Researcher: A phenylalanine at the end of a helix, just before a proline-rich loop, stands out in this site on the target, a Tem-1-like protein from Hexamitinae. The binder is a 63-residue minibinder.

Target: MTETVQVKMSLFGNAETGKTSLLTRYISGEYTHNYIQTLGVGFREKQINIGTQPVTLALWDIGGEAEFQTMIPLSADGAHVILFCFDLSQPATLAAVKSWYRQVRAINREAHAVLVGAKWDLFMSVDEKQRSETLAMARKYAKTMAAPLVFVSAEKGVNVNRLFKLCIAKVFGLPLPSEQCSDETKPIFEFE

Starting binder: LKLSPEELRIFQKLFDIFLNDDDDGSFFDDDGDDSDGDGDFSDEVALFRSLLEIFVREFRRRR

Modeller: Every structure and outcome here comes from a prediction model, and none is measured. The starting binder has no reliable pose on the target.

Researcher: The first trial mutates the binder with F11E in helix 1, and F55M and F59V in helix 2, none with known contacts. Better, worse or a tie?

Modeller: Worse, by prediction. There is still no reliable pose, so contacts cannot explain it. The start remains the running best.

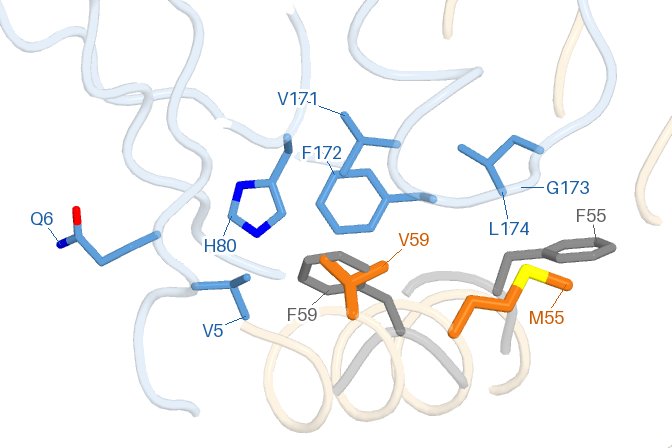
F59V and F55M near target V5, H80 and F172, with old side chains gray, new ones orange and target residues blue. In every panel, a dashed line is a polar contact in that particular model; some don't hold up in repeat predictions, and the text doesn't count them.

Researcher: From the same unplaced start come F11Y and F18W in helix 1, and F59W in helix 2. Affinity-enhancing, reducing or neutral?

Modeller: Strongly enhancing in the model, and all three carry forward. Y11 lies against target P175 and hydrogen-bonds to its backbone. W18 rests on target K165, with a backbone hydrogen bond. W59 nestles among target V5, H80, V171 and F172 and bonds to the V171 backbone. Rings that both pack and donate hydrogen bonds probably help fix the pose, though no single mutation can be credited.

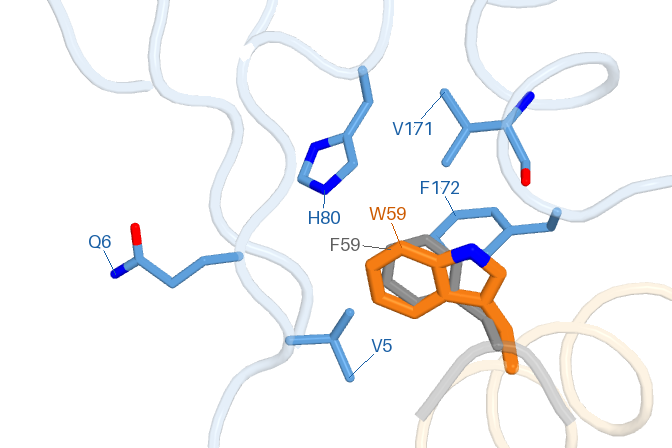
F59W with target V5, H80, V171 and F172.

Researcher: Take F15Y, D21E and D23N. Helix 1's F15 touches target L176 and P177, and both loop aspartates make backbone hydrogen bonds with target K165. Would binding be raised or lowered?

Modeller: Lowered sharply, the model predicts. Y15 keeps only P177, E21 retains its bond and N23 just grazes K165. Binder L52 and F55 also leave target F172. The added hydroxyl may suit that nonpolar patch poorly, but the loop mutations could be responsible.

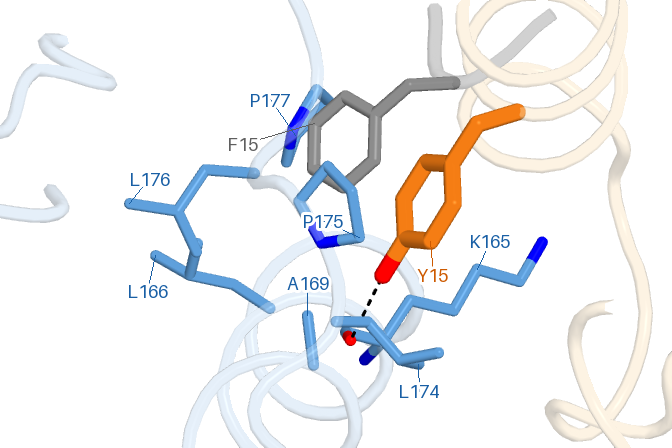
F15Y with target L176 and P177.

Researcher: What happens to affinity with F27R, F48L and R60E? Loop residue F27 touches target N49, while in helix 2, F48 meets target L174 and R60 meets target V5.

Modeller: Predicted affinity falls steeply, and no dependable pose remains. Losing two aromatic contacts may contribute, as may putting an acid near target E3.

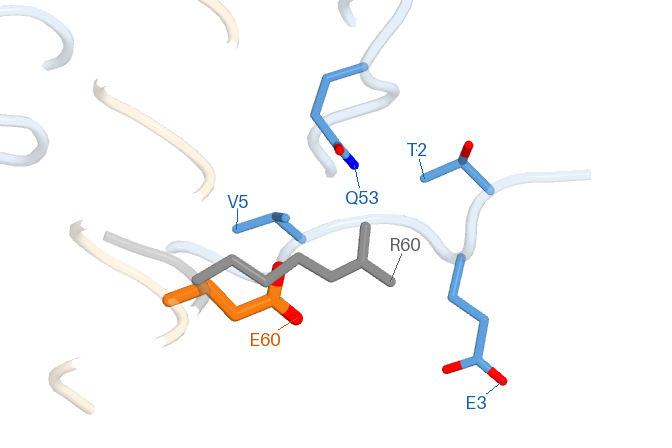
R60E with target E3, V5 and Q53.

Researcher: Consider Y11M, W18R and D24F. Y11 holds target P175, W18 holds target K165, and loop residue D24 forms a salt bridge with target K46. True or false: this costs binding.

Modeller: True, and the predicted loss is large. The model cannot place the binder confidently. Two rings and a salt bridge go together, and arginine plausibly repels K165.

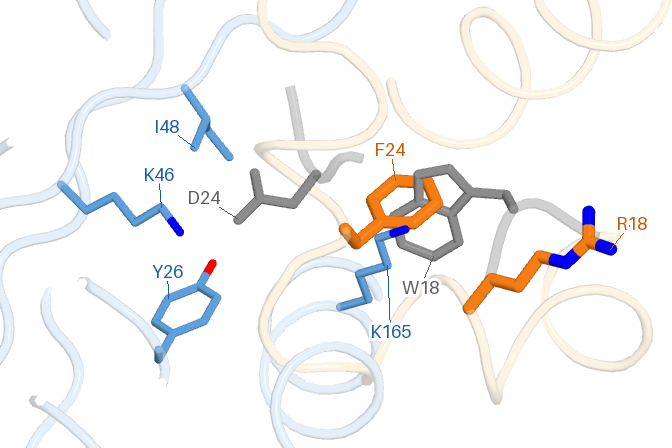
W18R and D24F, laid onto the earlier pose, with target K46 and K165.

Researcher: How would you tag Q12E, G25D and E53A? Helix 1's Q12 touches target P177, and loop residue G25 pairs backbones with target N49. Helix 2's E53 lies along target I50 to Q53, hydrogen-bonding to T52.

Modeller: A predicted tie, so the running best stays. E12 and A53 barely reach the target and D25 makes no lasting contact. The old contacts may be dispensable, or offset as binder F15 gains target A169 and L174.

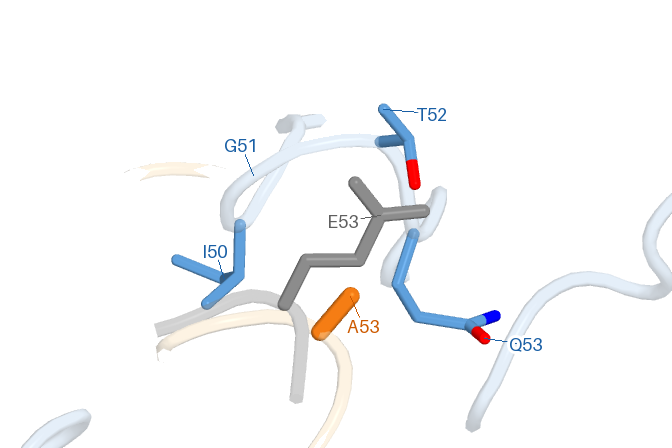
E53A with target I50, G51, T52 and Q53.

Researcher: How do you categorise D21A with F55E? D21 has its backbone bond to target K165, and F55 covers target F172, G173, L174 and P175.

Modeller: Strongly affinity-reducing, as computed. A21 keeps the bond, but E55 reaches only L174. The likelier cause is a charge replacing a ring on a greasy surface.

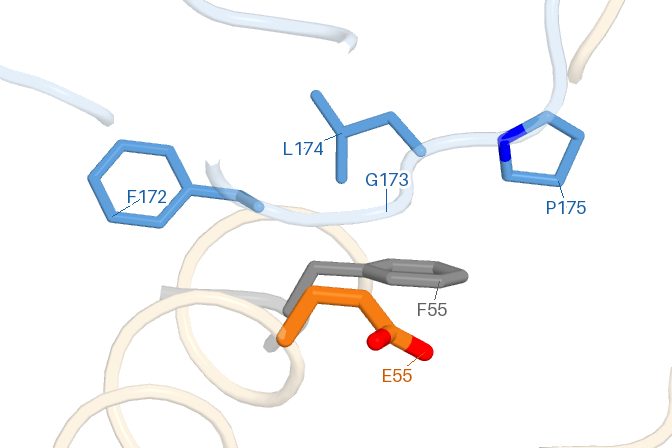
F55E with target F172, G173, L174 and P175.

Researcher: Would L1D, F27R and E53R raise or lower binding? N-terminal L1 touches target P175, F27 touches target N49, and E53 lies on the target's T52 turn.

Modeller: Lower it, the prediction says. D1 and R27 have no stable partner, R53 keeps only target Q53, and binder V56 loses target I50. Since alanine is tolerated at 53, I suspect arginine's bulk or charge, or the lost hydrophobic contacts.

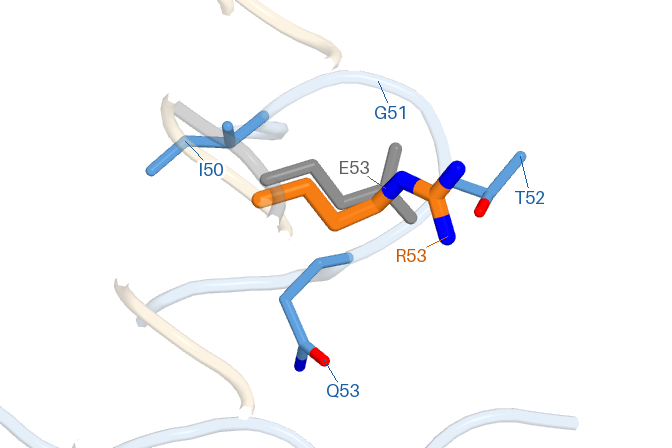
E53R with target I50, G51, T52 and Q53.

Researcher: What do Q12D, L19I and F28Y do to affinity? Q12 touches target P177, helix 1's L19 touches target R162 and F189, and loop residue F28 has no regular partner.

Modeller: Modelled affinity falls. D12 only brushes P177, I19 keeps just F189 and Y28 stays free. Helix 2 also loses contacts with target I50, F172 and L174. Isoleucine's branching near the backbone may fit less well than leucine.

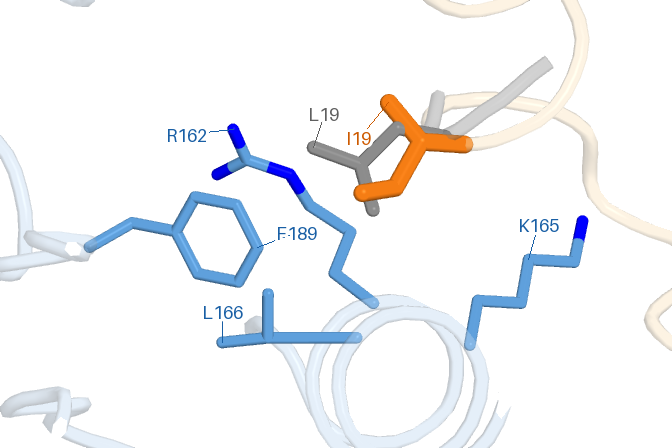
L19I with target R162, K165, L166 and F189.

Researcher: True or false: F15I, D16P and G25D cost binding. F15 sits on target L176 and P177, its helix neighbour D16 has no steady partner, and G25 bonds to target N49.

Modeller: False; predicted binding improves, and all three join the running best. I15 packs against P177, P16 brushes it and D25 grazes N49. Binder L19 shifts its packing from target R162 to K165. Compact nonpolar residues may suit the target's proline loop, but the contacts don't clearly explain the gain.

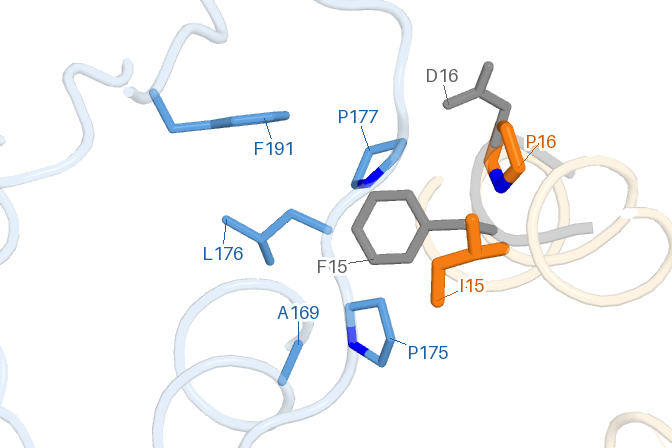
F15I and D16P with target P175, L176 and P177.

Researcher: Which tag fits Q12E, D24S and D25G? Q12 now touches target P177 and hydrogen-bonds to L176 and S178. D24 grazes target N161 and K165, and D25 grazes target N49.

Modeller: A tie in the model, so nothing carries forward. None of the new residues holds a contact, suggesting that these polar interactions add little.

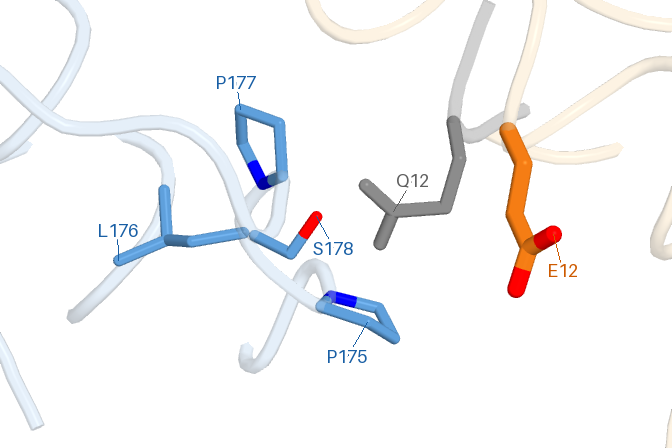
Q12E with target L176, P177 and S178.

Researcher: Which category fits Y11R, D21E and V56I? Y11 holds target P175, D21 bonds to target K165, and helix 2's V56 sits against target I50, Q53 and F172.

Modeller: Affinity-reducing by a wide predicted margin, with no trustworthy pose. Losing the tyrosine ring or crowding position 56 could each explain it.

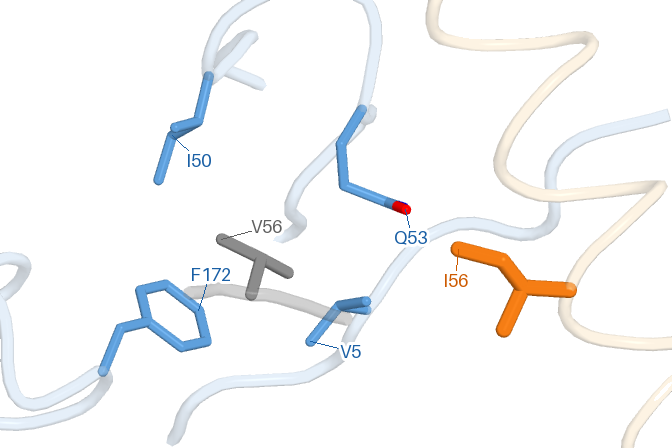
V56I, laid onto the earlier pose, with target I50, Q53 and F172.

Researcher: Would F55Y and R60I raise or lower binding? F55 lies on target G173, L174 and P175. R60 touches target V5 and hydrogen-bonds to target Q53.

Modeller: Raise it, the model expects, and both join the running best. Y55 stays on L174 and P175, while I60 packs against V5 and Q53. Keeping a ring at 55 while giving V5 a nonpolar partner may explain it, though neither mutation is isolated.

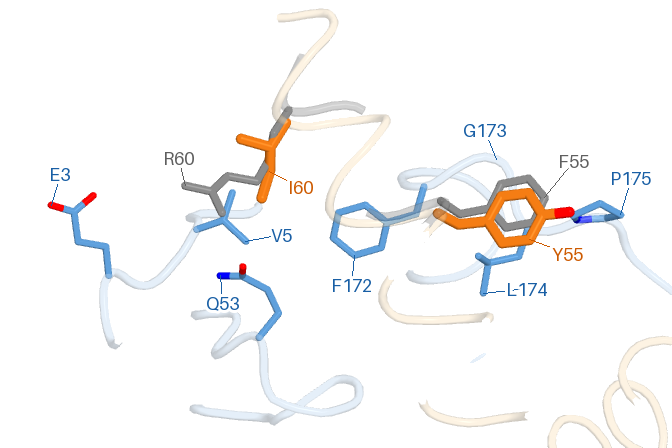
F55Y and R60I with target V5, Q53, L174 and P175.

Researcher: What happens to affinity with L19V, V56I and I60F? L19 now contacts target R162, K165, L166, F189 and F191. V56 meets target I50 and F172, and I60 meets target V5 and Q53.

Modeller: It drops heavily in the prediction, and the pose becomes uncertain. Valine may underfill the hollow at 19, while the larger residues may crowd helix 2. V56I appears in two such collapses, though never alone.

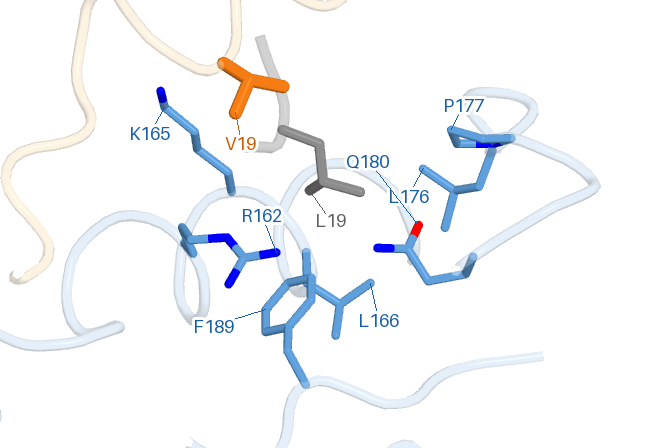
L19V, laid onto the earlier pose, with target K165, L166 and F189.

Researcher: True or false: S26G, R49K and E53A cost binding. Loop residue S26 has no steady partner, helix 2's R49 grazes target G51, and E53 hydrogen-bonds to target T52.

Modeller: False; predicted binding is retained, and the running best stays. G26 remains free, K49 touches G51 and A53 touches T52. Again, the glutamate's hydrogen bonds seem optional.

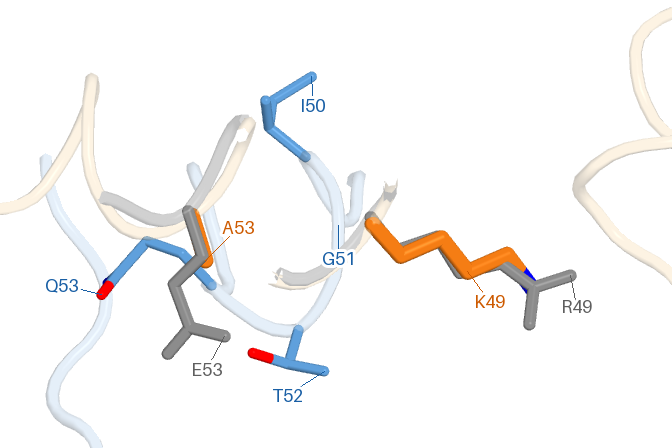
E53A and R49K with target G51, T52 and Q53.

Researcher: Which design is best overall?

Modeller: The one carrying F11Y, F15I, D16P, F18W, G25D, F55Y, F59W and R60I. Its interface is confidently predicted, and it ranks far above the start.

Final binder: LKLSPEELRIYQKLIPIWLNDDDDDSFFDDDGDDSDGDGDFSDEVALFRSLLEIYVREWIRRR

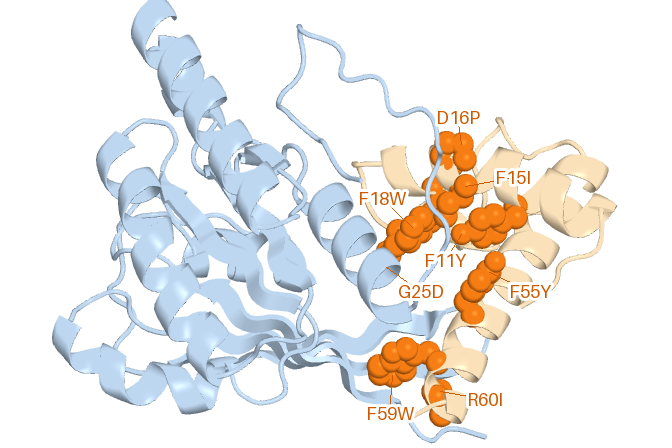
The final complex, with the target pale blue, the binder pale orange and side chains that differ from the start as orange spheres.

Researcher: So what does this target want?

Modeller: The predictions favor aromatic residues that can also hydrogen-bond: binder W59 beside target V171 and F172, Y11 and Y55 at target P175, and W18 at target K165. They favor compact nonpolar residues at binder 15 and 16 against target P177, leucine at 19 against target L166 and F189, valine at 56 against target I50 and F172, and isoleucine at 60 against target V5. The binder's acidic loop hydrogen-bonds along target N159 to K165, while positions 12, 24 to 26 and 53 tolerate some change.

They disfavor charges replacing the rings at 11, 18, 27 or 55, branching near the backbone at 19, and extra bulk at 56. Each preference is inferred from mutations made in groups.